The target is a DUF3630 family protein from Gammaproteobacteria, and the sequence used here may be a single domain of it.

Target sequence: MSYDANFDQTRLDQLAEQYLADNQVEGEVFFLSDSDDNRLDHARWQFEETEHDSLKGSGFKMHLMELLDTLLVYRAEHGKPNASQGVVKVCGRDLAIEWLPRGKFEELRNA

The binding site combines a strand with a neighbouring helical face and nearby loops. The binder is a 120-residue nanobody, and residues are numbered sequentially along each chain, not by an antibody scheme.

Starting nanobody: EVQLVESGGGLVQPGRSLTLSCAASGFTFNVFDGGWYRQAPGKQRELVAAIDDYGTYYIDSVRGRFTISRDNAKNSIYLQMNSLRPEDTALYYCARYDETPGDNEYKIYWGQGTQVTVSS

The two are predicted to dock like this:
Amino acid sequence: MSYDANFDQTRLDQLAEQYLADNQVEGEVFFLSDSDDNRLDHARWQFEETEHDSLKGSGFKMHLMELLDTLLVYRAEHGKPNASQGVVKVCGRDLAIEWLPRGKFEELRNA
Amino acid sequence: EVQLVESGGGLVQPGRSLTLSCAASGFTFNVFDGGWYRQAPGKQRELVAAIDDYGTYYIDSVRGRFTISRDNAKNSIYLQMNSLRPEDTALYYCARYDETPGDNEYKIYWGQGTQVTVSS
Repeated sequence: MSYDANFDQTRLDQLAEQYLADNQVEGEVFFLSDSDDNRLDHARWQFEETEHDSLKGSGFKMHLMELLDTLLVYRAEHGKPNASQGVVKVCGRDLAIEWLPRGKFEELRNA
Repeated sequence: EVQLVESGGGLVQPGRSLTLSCAASGFTFNVFDGGWYRQAPGKQRELVAAIDDYGTYYIDSVRGRFTISRDNAKNSIYLQMNSLRPEDTALYYCARYDETPGDNEYKIYWGQGTQVTVSS
């Protein structure tokens, strides 16, 4: 079996357990690869202003961005659709990823 | 034009040490938040170590053997690798995370990689 349908969510769950255990944060992380090598190029953190320092101090921001790079490469290598951008929705300790059609990130940034 | 250049890889015997360097050029800011990844043949890329203003982070397989550091005056990060094992053999990449004003958006840059081979 080359493709693991649980690859993304298993890793997101582990990250949240490690870095969000005591936080009740809510927000969205929009991410994009716009290069030929499927590496993460941009991430926009849409959270309440007071939550950004807590997220940064916990290490969550840097580790999620590192994971998103891994998820982008994995998805593209397995030929899945919508493999260049998405959103991670954060609600407390729950993380959910939605992969978005090409161009959607730019619509959301401009809104 | 921004650029990240890794150096310091090579062929070494098990138990020996190497220091990897990643030098940034062309960036407006010299605060280097970033990390090191590695990818062995036939395996998925994995984080090795990361550093920012809040501290350092390591995966369990390298904790106690590898040390990440940075020198913002030289716009560089380093990975000191001690007690190297054959399973550390991989292409090592650096990454840099630039935060834009307002703390809401990051742009991520990647290096080309430097090969580390640990073999008898």

In the starting complex, the binder's CDR3 forms backbone hydrogen bonds with the target strand running from D41 to Q46. Side chains from CDR2, CDR3 and the framework meet the target helix carrying K61, M62, M65, E66 and D69. All structures and binding changes described here come from computational prediction, not laboratory measurement.

## Variant 1: D103N

The CDR3 mutation D103N scores level with the starting design and is not kept. The aspartate has no stable partner on the target, and the asparagine only grazes target R44, so the charge here seems to matter little.

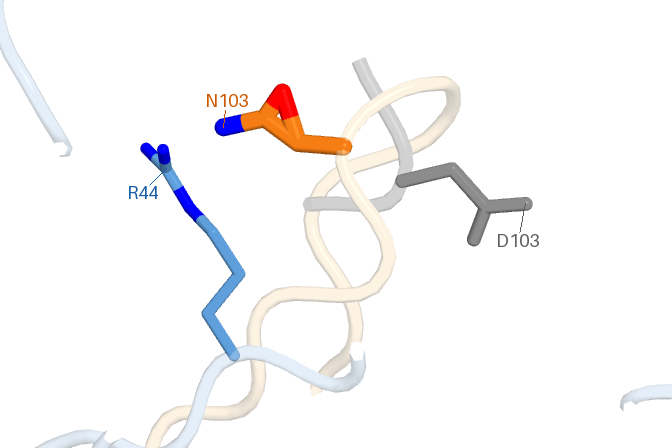
D103N near target R44, with the old binder overlaid on the new pose, the old side chain in gray, the new in orange and target residues in blue. Each close-up shows one of several predicted models, with close polar atoms joined by dashes; the text follows the consensus of the predictions, so the two can differ.

## Variant 2: D103A

D103A also leaves predicted binding about unchanged, and the starting design stands. Alanine makes only glancing contact with target R44, while binder R45 gains a contact with target R39. A polar side chain appears dispensable at position 103.

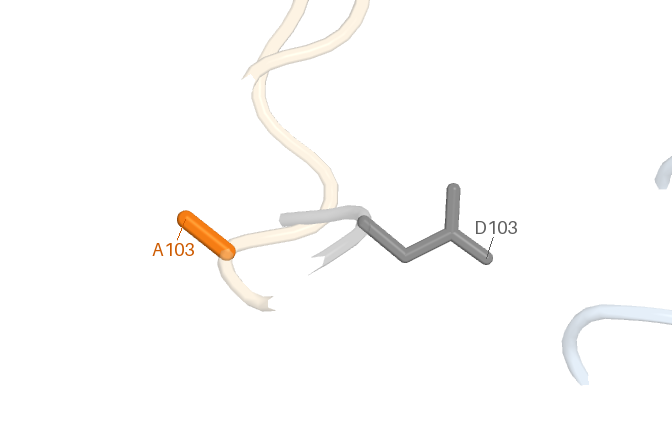
D103A, with the old binder overlaid on the new pose.

## Variant 3: Y97N and N104W

Together, the CDR3 mutations Y97N and N104W are predicted to diminish binding, and both are dropped. The shorter N97 still reaches target M65 but loses M62. W104 keeps the backbone bond to target W45 and lies against W45, H52 and K56, but gives up a hydrogen bond to H52. Binder E99 also loses its salt bridge to target K56. Either mutation could be responsible for the decline.

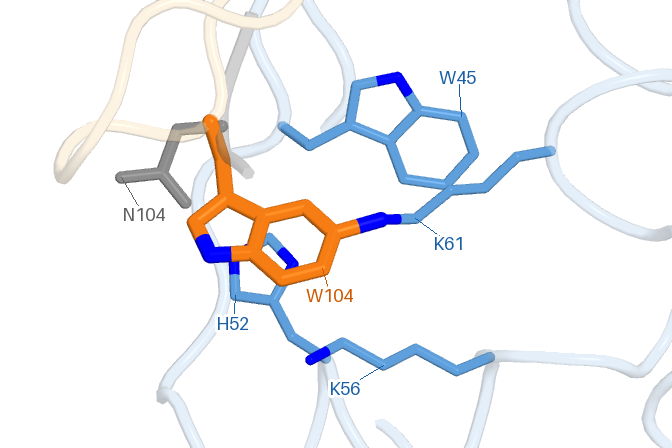
N104W with target W45, H52, K56 and K61.

## Variant 4: Y97F

Y97F scores above the starting design and becomes the best design so far. Both rings rest on target M62 and M65, and no new contact explains the gain. Removing the hydroxyl plausibly suits these nonpolar methionines, since burying a polar group without a partner is costly.

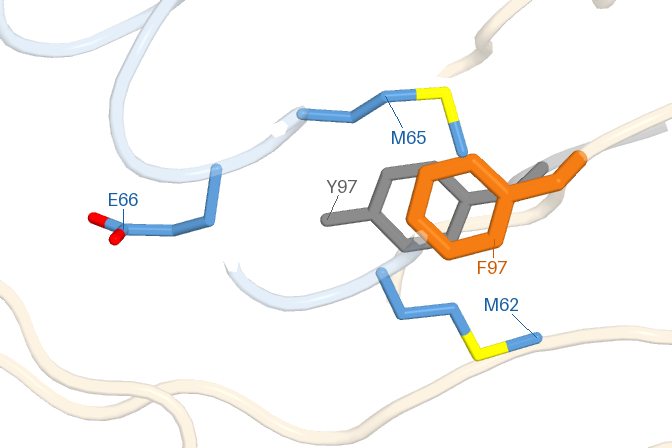
Y97F with target M62, M65 and E66.

## Variant 5: I108Q

I108Q, in CDR3, is predicted to diminish binding sharply and is discarded. The isoleucine sits against target L40, D41, H42 and M65, with its backbone hydrogen-bonded to that of D41. With glutamine, the binder cannot be placed reliably. A polar amide is probably a poor fit for this partly hydrophobic junction of strand and helix.

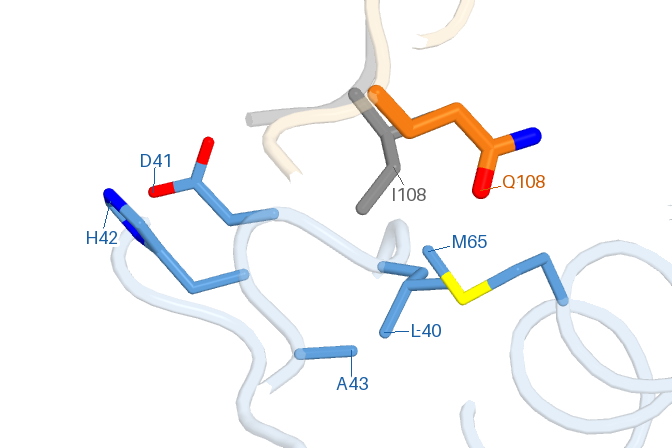
I108Q with target L40, D41, H42, A43 and M65.

## Variant 6: G34P and D103S

Combining G34P in CDR1 with D103S in CDR3 is predicted to boost binding, and both join Y97F in the best design so far. Proline, like glycine, only brushes target M62, and serine has no lasting contact. The new interactions arise elsewhere: binder D33 forms a salt bridge with target K61, binder L47 meets target M62, and binder D52 hydrogen-bonds to the backbone of target G57. Proline may stiffen the backbone and position D33, but neither mutation is tested alone.

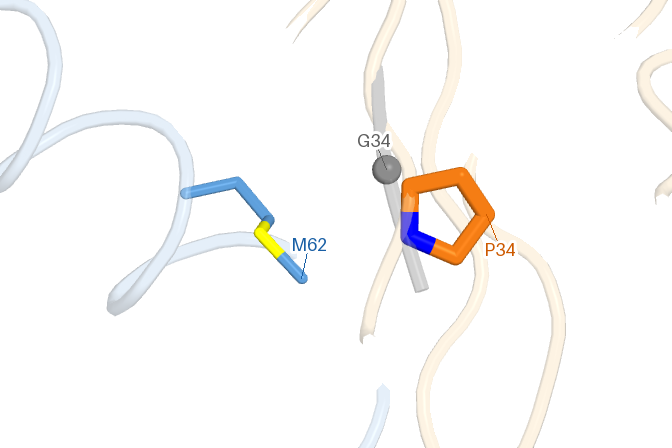
G34P beside target M62.

## Variant 7: Y54T

The CDR2 mutation Y54T makes little difference to predicted binding and is not adopted. Threonine preserves the contact with target K56 and adds a hydrogen bond to the backbone of G57, while binder D53 also comes against K56. These additions may offset the loss of the large ring.

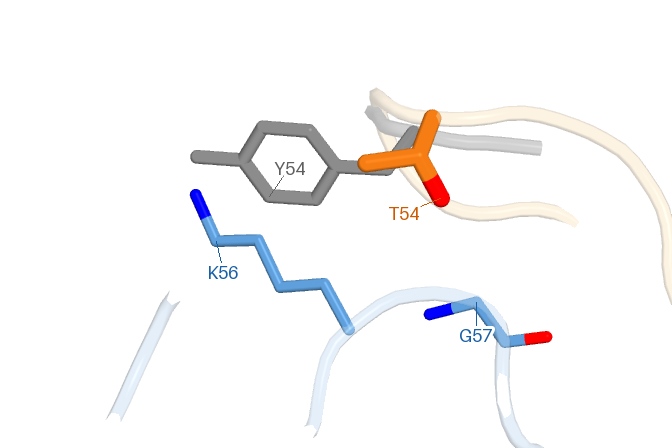
Y54T with target K56 and G57.

## Variant 8: E105Y and I108H

With E105Y and I108H in CDR3, the variant scores far below the best design so far and is rejected. No dependable binding arrangement emerges. Tyrosine removes the charge that pairs with target R44, and histidine brings a polar ring to the position facing target L40 and M65. Both could do harm, and their effects cannot be separated.

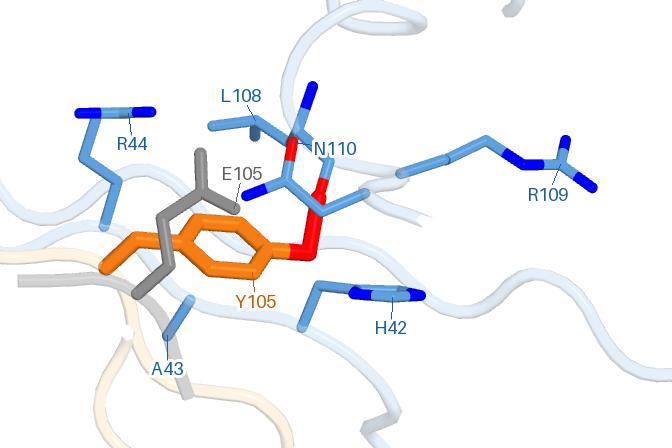
E105Y with nearby target residues, including H42, R44 and R109.

## Variant 9: K107R

K107R, in CDR3, scores on a par with the best design so far, so lysine stays. The lysine forms a salt bridge with target D41 and leans on H42, whereas arginine hydrogen-bonds to the D41 backbone. That salt bridge therefore seems replaceable.

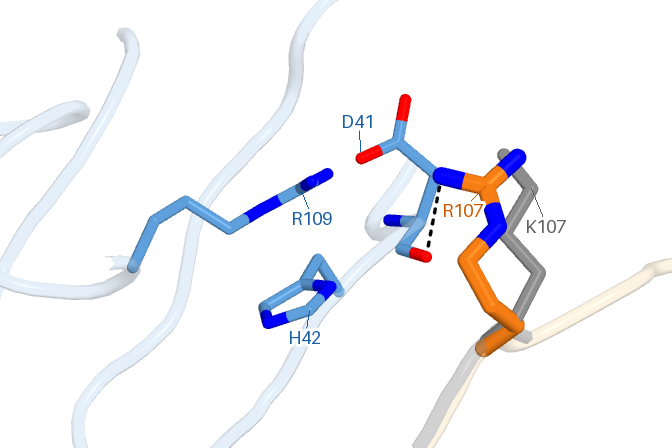
K107R with target D41, H42 and R109.

## Variant 10: F97Y and K107R

Pairing F97Y with K107R is predicted to diminish binding greatly, and neither is kept. Y97 touches target M65 but no longer M62, while R107 contacts and hydrogen-bonds to target H42 without the salt bridge to D41. Bonds from binder D33 to target K61 and from binder Y37 to the target M62 backbone also disappear. Because K107R alone is neutral, the restored hydroxyl is the likelier cause, although the combination may deepen the loss.

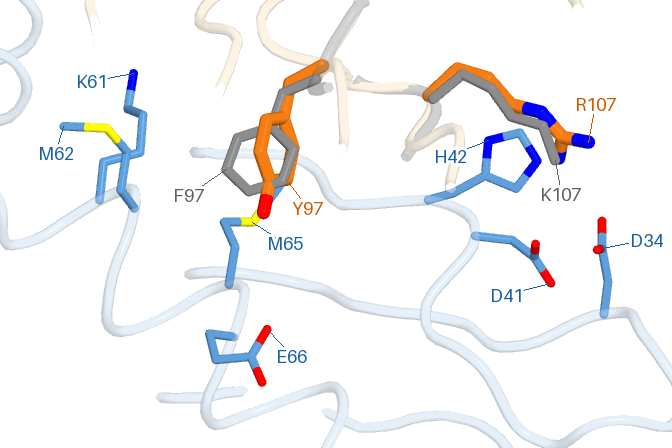
F97Y and K107R with target residues including D41, H42, M62 and M65.

## Variant 11: A50K

The CDR2 variant A50K scores below the best design so far and is set aside. Alanine fits against target M62, whereas lysine forms a salt bridge with target E66 and the binder shifts. Binder D33 loses target K61, and binder Y37 moves its hydrogen bond from the M62 backbone to E66. The long, charged side chain appears to disturb more than its new ion pair repays.

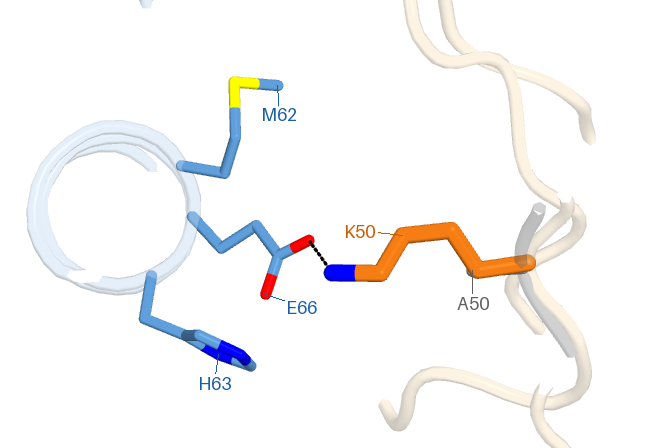
A50K with target M62, H63 and E66, the old binder overlaid on the new pose.

## Variant 12: F97L

Predicted binding holds steady with F97L, and phenylalanine is retained. Leucine covers target M62 and M65 and also reaches K61, though binder Y106 loses contact with M65. Position 97 seems to need a nonpolar side chain, but not necessarily an aromatic one.

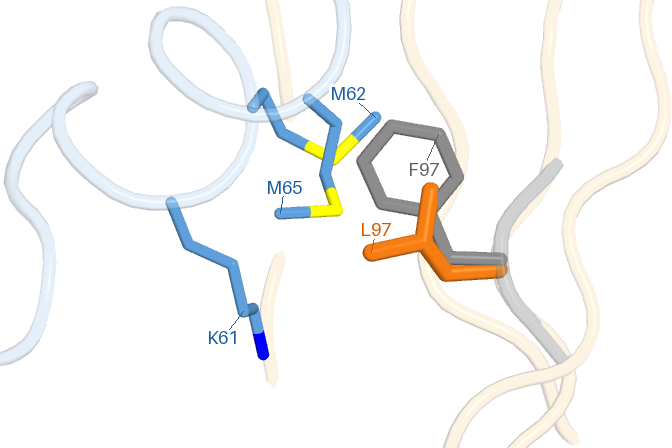
F97L with target K61, M62 and M65.

## Variant 13: I108L

I108L is predicted to diminish binding and is not carried forward. Leucine meets the same target residues, L40, D41, H42 and M65, and keeps the backbone bond to D41, so the contacts do not explain the result. Isoleucine's branching near the backbone may fit more closely or better support an extended strand.

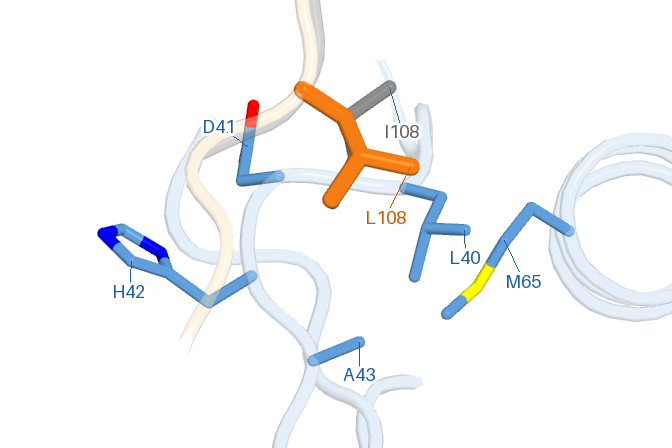
I108L with target L40, D41, H42, A43 and M65.

## Variant 14: Y57K and Y106R

Y57K in CDR2 and Y106R in CDR3 together score far below the best design so far, and both tyrosines stay. Binder Y57 hydrogen-bonds to target Y19 and covers S58 and G59. Binder Y106 pairs with the backbone of target A43, nestles among W45, K61 and M65, and hydrogen-bonds to K61. The variant has no trustworthy placement. Losing either ring, or adding positive charge near target K61, could account for this.

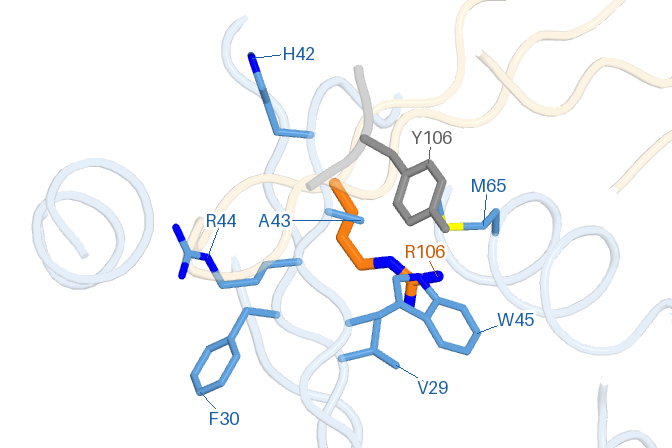
Y106R overlaid on the earlier design's pose, with target residues including A43, R44, W45 and M65.

## Variant 15: Y106M

On its own, Y106M is predicted to diminish binding severely and is discarded. The modelled complex is again too uncertain to assign contacts. Hydrophobicity alone seems insufficient here: methionine lacks both the flat ring that lies among target W45, K61 and M65 and the hydroxyl that can bond to K61.

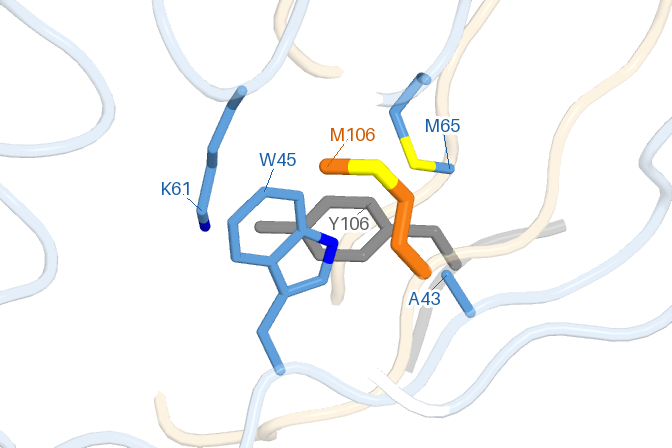
Y106M with target A43, W45, K61 and M65.

## Variant 16: Y57S and N104I

The variant carrying Y57S and N104I scores far below the best design so far and is dropped. Serine loses the tyrosine's hold on target Y19, S58 and G59. I104 contacts target R44, W45 and Q46 and retains backbone pairing with W45, but lacks asparagine's additional hydrogen bond to that backbone. Either loss may contribute, and a regained salt bridge from binder E99 to target K56 does not compensate.

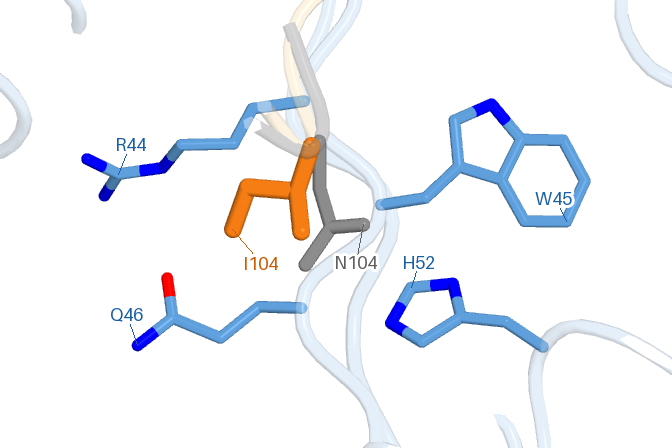
N104I with target R44, W45, Q46 and H52.

## Variant 17: E99Y

E99Y, in CDR3, is predicted to boost binding and enters the best design so far. Neither side chain touches the target consistently in this background, and the only added contact is between binder N104 and target R44. The contacts leave the gain largely unexplained, though an indirect effect on loop shape or charge is possible.

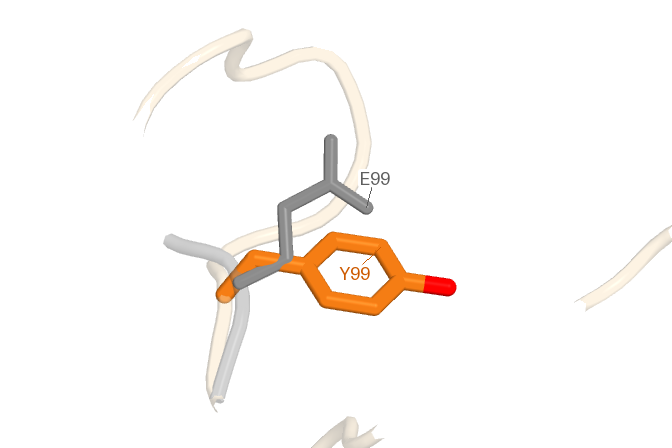
E99Y in the binder.

## Variant 18: F97L and K107Y

F97L with K107Y scores about even with the best design so far, and neither is adopted. Leucine again spans target K61, M62 and M65. Y107 keeps contact with target H42 but forfeits the salt bridge to D41, further suggesting that this charge is optional. Binder Y106 also loses its hydrogen bond to target K61, hinting that its ring matters more than that bond.

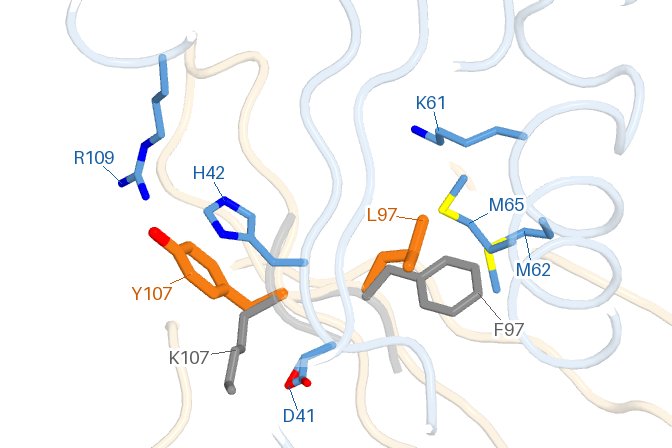
F97L and K107Y with target residues including D41, H42, K61, M62 and M65.

## Variant 19: Y57G and I108W

Introducing Y57G and I108W is predicted to diminish binding steeply, and both are rejected. The binder has no reliable modelled position. Glycine removes the side chain that meets target Y19, S58 and G59, while tryptophan is probably too bulky for the space beside target L40, H42 and M65. The share due to each is unknown.

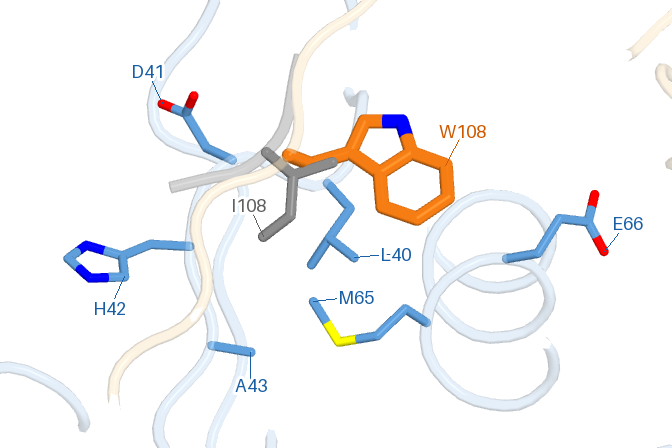
I108W with target residues including L40, D41, H42 and M65.

## The resulting design

The best design overall is variant 17, which carries G34P, Y97F, E99Y and D103S. It scores far above the starting nanobody, and its interface is predicted with confidence.

Final nanobody: EVQLVESGGGLVQPGRSLTLSCAASGFTFNVFDPGWYRQAPGKQRELVAAIDDYGTYYIDSVRGRFTISRDNAKNSIYLQMNSLRPEDTALYYCARFDYTPGSNEYKIYWGQGTQVTVSS

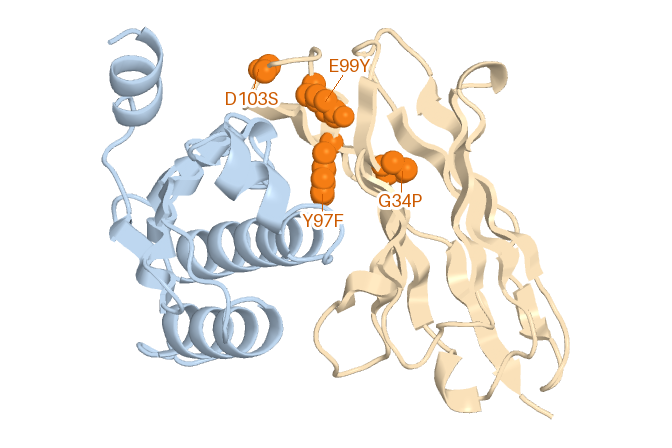
The final complex, with the target in pale blue, the binder in pale orange and the side chains that differ from the start as orange spheres.

The predictions favor a CDR3 that pairs with the target strand, with binder positions 104, 106 and 108 bonded to the backbones of target W45, A43 and D41. Tyrosine is preferred at 106 and isoleucine at 108, both reaching across to target M65. Against target M62, the binder does best with a nonpolar phenylalanine or leucine at 97, and small alanine is preferred to lysine at 50. Binder framework residues Y37, R45, L47 and W110 extend the interface along the helix, although none is varied.

The predictions also support keeping binder Y57, N104 and E105, with less certainty because each is changed only alongside another mutation. They favor Y99 and the pairing of P34 with S103, apparently through indirect effects, while binder positions 54, 103 and 107 tolerate the single substitutions tried. They argue against polar groups at 97, loss of the ring at 106, and any of the tested replacements at 108, even leucine.